Reshaping a minibinder against a Rhodohalobacter DUF3347 protein

The target, a DUF3347 domain-containing protein from Rhodohalobacter: MKNLIITSISTLVIAALFMQPSIAQDHAGHHDESEKVEQFNDVPEEFQASFTEVFEAYITGKDALLESDLEASITSFEEFINKLEAIGEHGLSGDGHMAWMESYSKLERHVSTLTAANNMDEARIAFQHLSVEITEAVKTFGINGVVYHQYCPMANDNDGAVWLSSREEVQNPYSPETMPGCGQVIERIES

The starting 65-residue binder: MPPLTPEEREARFREFAERQRPIYLAGMRRARANGIVPYYTDDDIERNWREQEPVMREAWLARNR

Folding the sequences together gives this model.
């Protein structure tokens, strides 16, 4: 009888270790129900296609940061603004419309800060904030394709920073000259 | 300064990498504690460093010819 209590305690410790990874998966915004894309069920295809163009402009801007070219970065993120503004009547209902208005406001704020940057350091700080917000928007509304959520703990003076990529290979946009391979995929996002 | 030999360039990369390694490891432990990668083990973190090192070496040597 006493041996069963010891076995139960050991089982709880093992279960606690497994529960940590499961809890982390819940931070990805997906329900524990397997393996459907978890977003608003009624996102119109036209909205998702237009938002995919916004994501493509984000990727173009990220690639300009890889070149450490401030002017190209600003030009690319001005195109992001143009694509964001071109999403007109989006056909989202109720809660989806409200969620998009919030995402739009946050995306517009951070990309505007980025395009006003006076140097690469300012641009990369704003890019981190933009990257956090577009990650949430991609999870909420979906895009066409696979997205890799990537993280480097040494980015932005060792504060750590995230970005999204359409490729699994890590190319760090925060320190491309000194630490180009710094990072790992922390989440794979599929629609 | 005179140009470095290939062997000296390799040694300079190893010195650079040894300075970055503890910063990377500490940063990943903080990320784990903050919930970014809560299920990463120390072995996962050390393996991730080893997998990045060849990419870092290639870029470093290209910049330090």
């Amino acid at each position: 009888m006493k041996n069963l209590i010891i076995t139960s305690i050991s089982t709880l410790v093992i279960a606690a270790l497994f529960m940590q990874p499961s809890i982390a998966q819940d931070h990805a915004g997906h329900h524990d129900e397997s393996e459907k894309v978890e977003q608003f069920n009624d996102v119109p295809e036209e909205f998702q296609a237009s938002f995919t163009e916004v994501f493509e402009a984000y990727i173009t801007g990220k690639d300009a940061l890889l070149e450490s070219d401030l002017e190209a970065s600003i030009t690319s993120f001005e195109e992001f603004i143009n694509k964001l503004e071109a999403i007109g009547e989006h056909g989202l209902s109720g809660d989806g419309h409200m969620a998009w208005m919030e995402s739009y406001s946050k995306l517009e704020r951070h990309v505007s800060t980025l395009t006003a940057a006076n140097n690469m350091d300012e641009a990369r700080i704003a890019f981190q904030h933009l990257s956090v917000e577009i990650t949430e928007a991609v999870k909420t509304f979906g895009i066409n394709g696979v997205v890799y959520h990537q993280y480097c703990p040494m980015a932005n003076d060792n504060d750590g920073a995230v970005w999204l990529s359409s490729r699994e290979e890590v190319q760090n946009p925060y320190s491309p000259e000194t630490m180009p391979g710094c990072g790992q995929v922390i989440e794979r996002i599929e629609s | 300064m005179p140009p470095l030999t290939p062997e000296e360039r390799e040694a300079r990369f190893r010195e650079f990498a040894e300075r970055q390694r503890p910063i990377y490891l500490a940063g990943m432990r903080r990320a784990r504690a903050n919930g970014i990668v809560p299920y990463y083990t120390d072995d996962d973190i050390e393996r991730n460093w080893r997998e990045q090192e060849p990419v870092m070496r290639e870029a470093w040597l290209a910049r330090n010819r």

The site combined target strand residues Y151, V162 and Q184 to I186 with loop residues P153, M154, N158 and E177 to C182. The binder's first helix lay across Y151, P153 and M154, the following loop reached I186, and the second helix covered the stretch from M179 to Q184. All structures here were predicted, and every verdict on binding was computed from them rather than measured.

The first candidate carried F16I, G27D and A31V. In the binder's first helix, F16 had rested on target M179, G27 had grazed Y151 and P153, and A31 had sat against Y151. Computed binding went down sharply, and no reliable complex emerged. A charged aspartate may have fitted poorly beside those rings, but any of the swaps could have contributed.

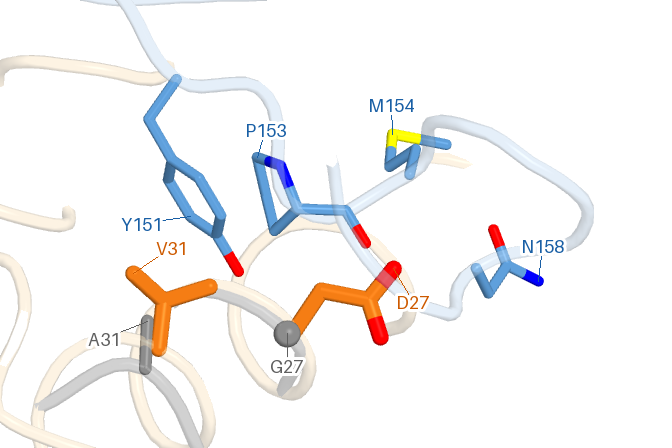
A31V and G27D overlaid on the earlier pose near Y151, P153, M154 and N158, with old side chains gray, new ones orange and target residues blue. In every panel, a dashed line is a polar contact in that particular model; a bond that most other predictions lack is treated as absent in the text.

Next came G27Y with I36M, replacing the same glycine and a loop isoleucine that leaned on target Y151. This was expected to be a much weaker binder than the starting design. It could not be placed with confidence, perhaps because tyrosine needed room that the glycine site lacked.

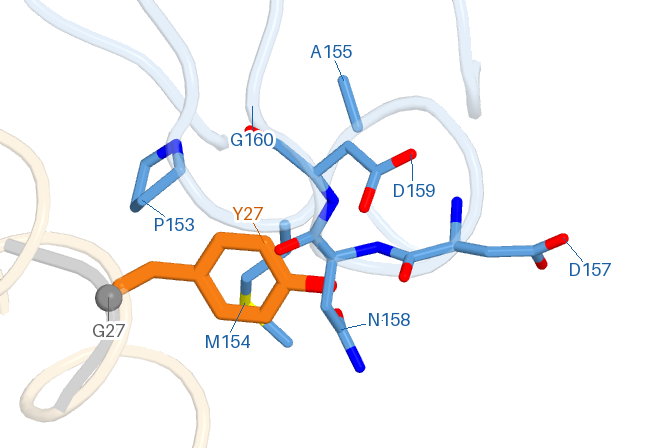
G27Y overlaid on the earlier pose near target P153, M154 and N158.

G27L then changed that glycine alone, with its faint contact to Y151 and P153. Computed binding fell steeply, again without a dependable pose. Leucine is nonpolar and favors helices, so size was the likely trouble: the helix seemed to pass too close to the target for a bulky side chain.

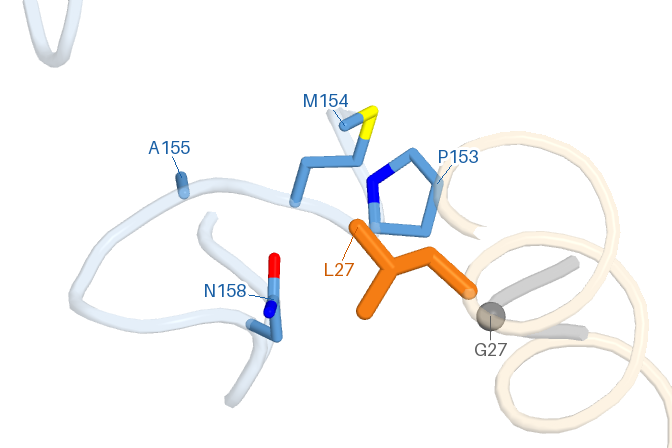
G27L overlaid on the earlier pose near target P153, M154, A155 and N158.

Another candidate paired G27F, beside Y151 and P153, with G35N at a loop position that had no lasting target contact. The prediction was a far weaker binder with no settled placement. G35N may have mattered, but crowding at position 27 would account for all the candidates so far.

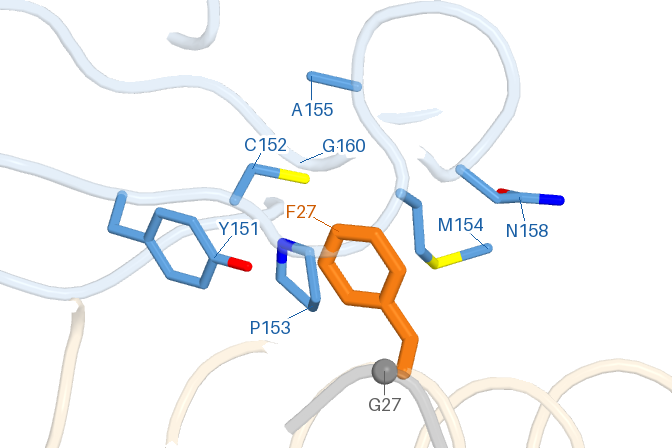
G27F overlaid on the earlier pose near target Y151, P153 and M154.

P22A replaced a first-helix proline that made no consistent contact with the target. Computed binding went up, making this the best design so far. A22 also stayed clear of the target, while the binder shifted and F16 left M179. The contacts did not explain the gain, although removing a proline restores a backbone hydrogen bond donor and may have regularized the helix.

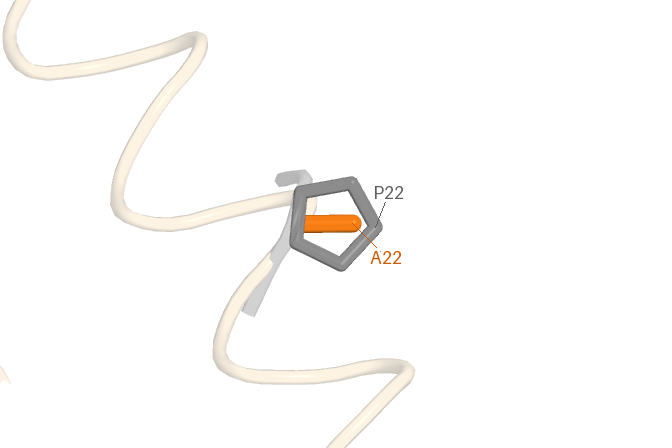
P22A with the old binder overlaid on the new pose, and no target residue near enough to draw.

On that background came Y39G, N48A and M56L. Binder Y39 had brushed target I9, N48 had just reached Q184, and M56 had lain against M179. Computed binding held about level, so the swaps were not kept. G39 made no regular contact, A48 still skimmed Q184, and L56 met M154. In the shifted pose, Q52 and R63 gained hydrogen bonds to the target backbone, while I23, Y40 and Q52 lost packing contacts. The gains and losses may have cancelled.

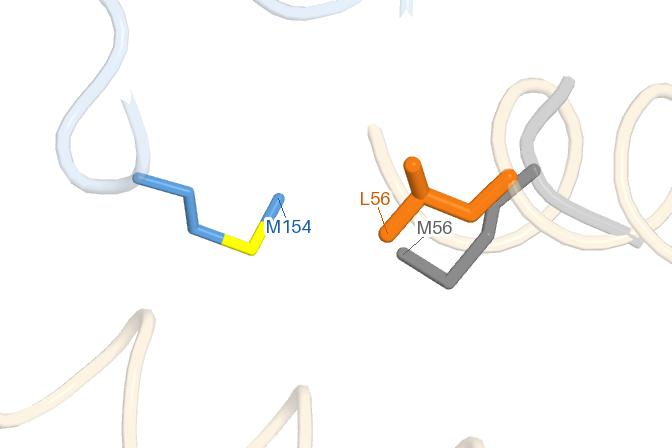
M56L near target M154, with the old binder overlaid on the new pose.

I23S, R30W and A59R were tried together. I23 had packed against target M154, R30 had hydrogen-bonded to the N158 backbone, and A59 had rested on P180. Computed binding dropped heavily, and the pose was uncertain. Serine offered less nonpolar surface, tryptophan lacked arginine's flexible reach, and arginine might have crowded P180, but these effects could not be separated.

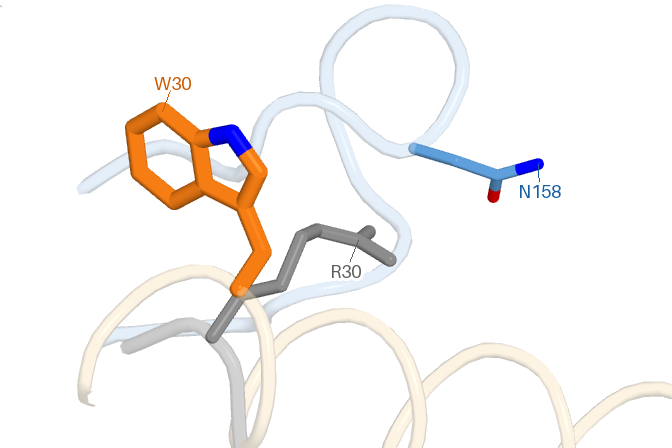
R30W overlaid on the earlier pose near target N158.

Q20I changed only a glutamine that lay against target M154 and M179. A much weaker binder was expected. I20 kept M154 but lost M179, and new packing between N48 and Q184 did not compensate. The longer, unbranched glutamine probably fitted between the methionines better, even though isoleucine is more hydrophobic.

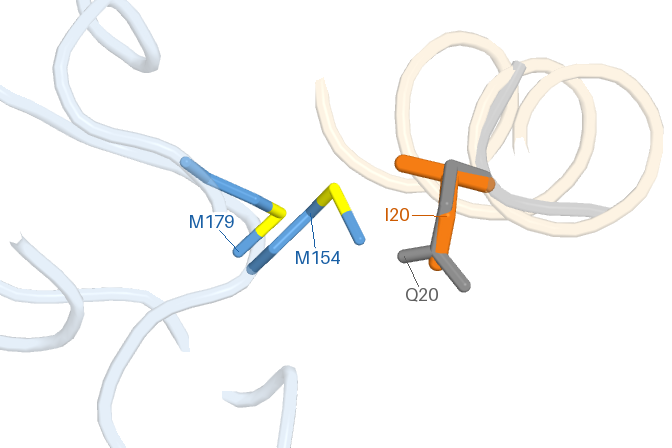
Q20I beside target M154 and M179.

The next candidate combined Y24M and R47W. Binder Y24 had covered P153 and M154 and hydrogen-bonded to Q184, whereas R47 had no persistent contact. Computed binding went far down, leaving no trustworthy complex. Losing both the tyrosine ring and its hydroxyl was a plausible cause, though R47W was not tested separately.

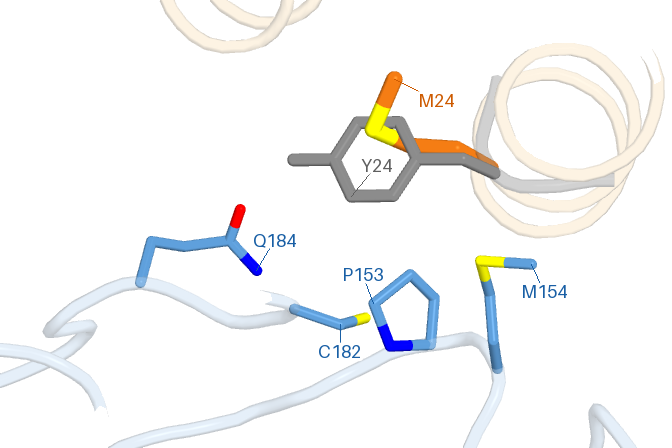
Y24M overlaid on the earlier pose near target P153, M154, C182 and Q184.

A31Q lengthened the alanine that sat against target Y151. Computed binding was essentially unchanged, and the swap was left behind. Q31 still touched Y151, but the binder moved. Q20 gained a hydrogen bond to N158 and Y39 reached E168 and V185, while I23, R30 and I36 lost their contacts with M154, N158 and Y151, respectively. The larger residue was apparently accommodated by trading contacts.

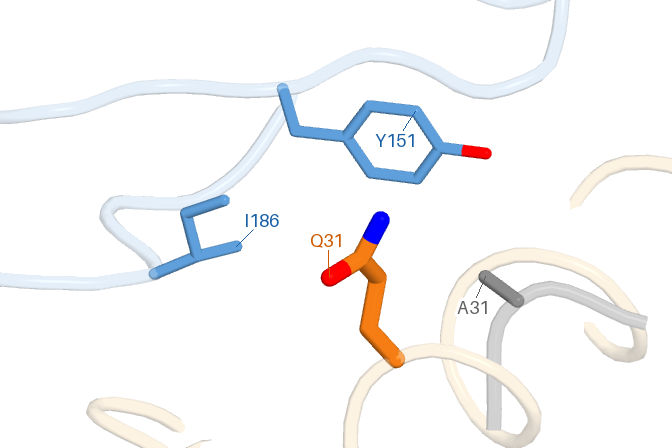
A31Q beside target Y151 and I186.

Q52F, V55S and M56L all altered the second helix. Q52 had touched target G181 and C182 and hydrogen-bonded to the G183 backbone, V55 had lain on P180 and G181, and M56 on M179. This candidate was expected to be a stronger binder and became the best design so far, with P22A retained. In an adjusted pose, F52 spanned M154, M179, G181 and C182, and S55 hydrogen-bonded to the G181 backbone. L56 only grazed T178 and M179, and A59 gained T178. An aromatic ring suits such a sulfur-rich nonpolar patch, and a small hydroxyl suits exposed backbone, but the credit belonged to the set.

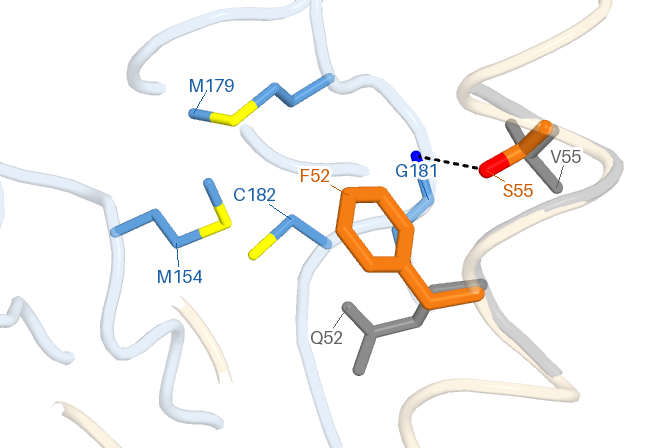
Q52F and V55S near target M154, M179, G181 and C182, with the old binder overlaid on the new pose.

Y24E and I36L followed, changing the tyrosine that touched target P153, M154 and Q184 and the isoleucine on Y151. Computed binding declined sharply. E24 still met P153 and M154 but lost the Q184 hydrogen bond, and A59 left T178. L36 reached both Y151 and I186, and Y39 and Y40 gained hydrogen bonds to the I186 backbone and Q184, respectively. Placing a charge against nonpolar residues may have outweighed these additions.

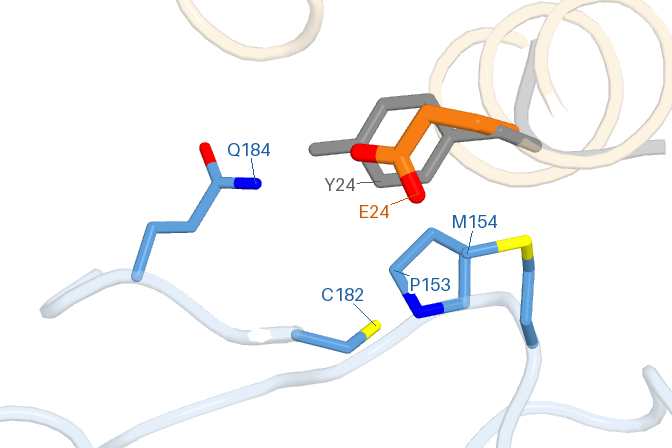
Y24E beside target P153, M154, C182 and Q184.

Another candidate took Y24H, F52L and A59S. Y24 had bridged P153, M154 and Q184, F52 had covered the methionine patch, and A59 had touched T178 and P180. It was expected to bind far more weakly. As the pose moved, H24 kept its packing without the hydrogen bond, L52 retained only C182, S59 barely reached the loop, and I23 lost M154. Reduced nonpolar coverage was the likely cost.

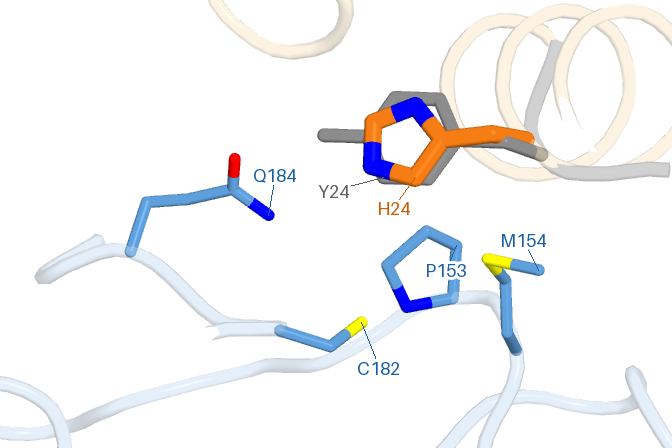
Y24H beside target P153, M154, C182 and Q184.

Q20I returned alongside I23Y and F52H. By then Q20 touched only target M154, I23 touched M154 and N158, and F52 lay across M154, M179, G181 and C182. Computed binding went down a long way. I20 and Y23 held M154, but Y23 lost N158 and A59 lost T178. H52 stayed on G181 and C182, with a hydrogen bond to the G181 backbone, yet reached neither methionine. That probably hurt, although Q20I had already been costly alone.

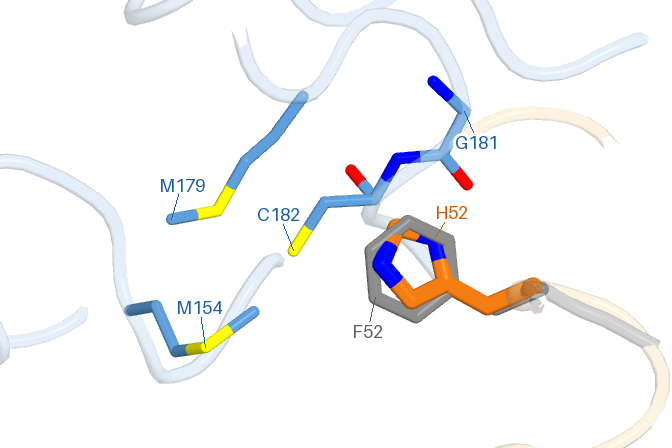
F52H near target M154, M179, G181 and C182, with the old binder overlaid on the new pose.

Q20D, Y24F and R30Q replaced the glutamine on target M154, the tyrosine on P153 and M154 that bonded to Q184, and the arginine bonded to the N158 backbone. The expected result was a much weaker binder. D20 still touched M154 and F24 added C182, but both hydrogen bonds disappeared and F52 slipped off M154 as the pose shifted. The lost bonds or the new charge beside methionine could each have been responsible.

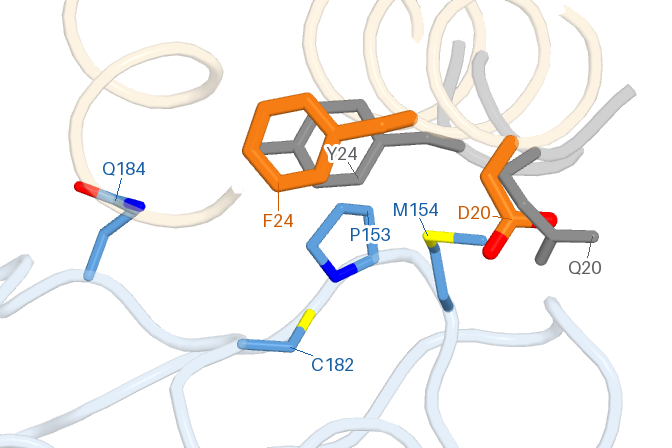
Y24F and Q20D near target P153, M154, C182 and Q184.

A31G and N48A trimmed the alanine against target Y151 and an asparagine that by now hydrogen-bonded to Q184. Computed binding rose, and both swaps were kept. G31 hardly touched Y151, but the backbone of binder G27 now hydrogen-bonded to it. A48 packed against Q184, and Y40 took over hydrogen bonding to that residue from Y24 and N48. Y24 gained C182, while M28 lost Q184 and F52 lost M154. The smaller side chains may have allowed a closer fit. N48A had earlier appeared in a neutral combination, and neither swap was isolated.

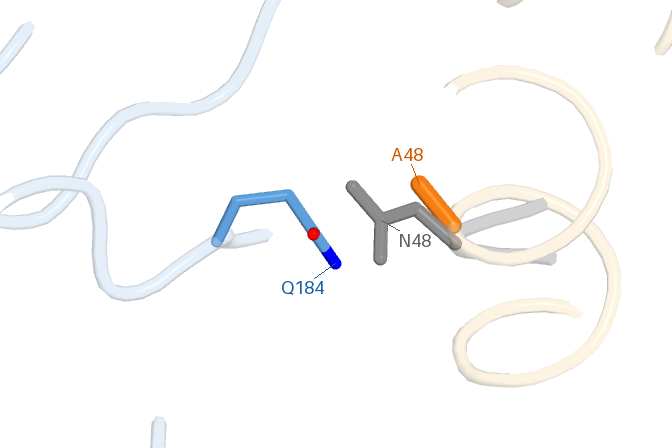
N48A beside target Q184.

That candidate was the best overall, carrying P22A, A31G, N48A, Q52F, V55S and M56L. It had a confidently predicted interface and was expected to be a much stronger binder than the starting design.

Its sequence: MPPLTPEEREARFREFAERQRAIYLAGMRRGRANGIVPYYTDDDIERAWREFEPSLREAWLARNR

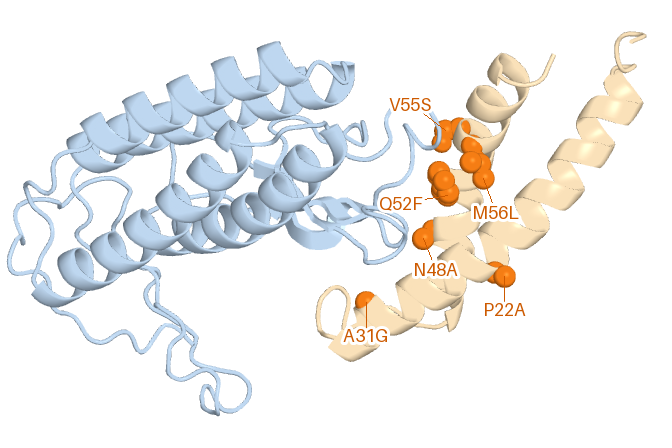
The final complex, with the target pale blue, the binder pale orange and side chains that differ from the start as orange spheres.

For this target, the predictions favored a first helix lying close over Y151, P153 and M154, with glycine at binder position 27, glutamine at 20 and alanine over proline at 22. Nonpolar I23, M28, I36 and V37 covered that surface and I186, while R30 reached the N158 backbone. Tyrosine appeared to suit position 24, though its replacements always came with other swaps and its hydrogen bond was absent from the best design. Around target T178 to Q184, the favored combination was an aromatic F52 on M179 and C182, a small hydrogen-bonding S55 at G181, compact alanines at 48 and 59, and Y40 as a partner for Q184. Position 31 tolerated glutamine, though the best design had glycine. The predictions argued most directly against bulk at 27 and isoleucine at 20, and more tentatively against charges on the nonpolar patch or smaller replacements for Y24 and F52.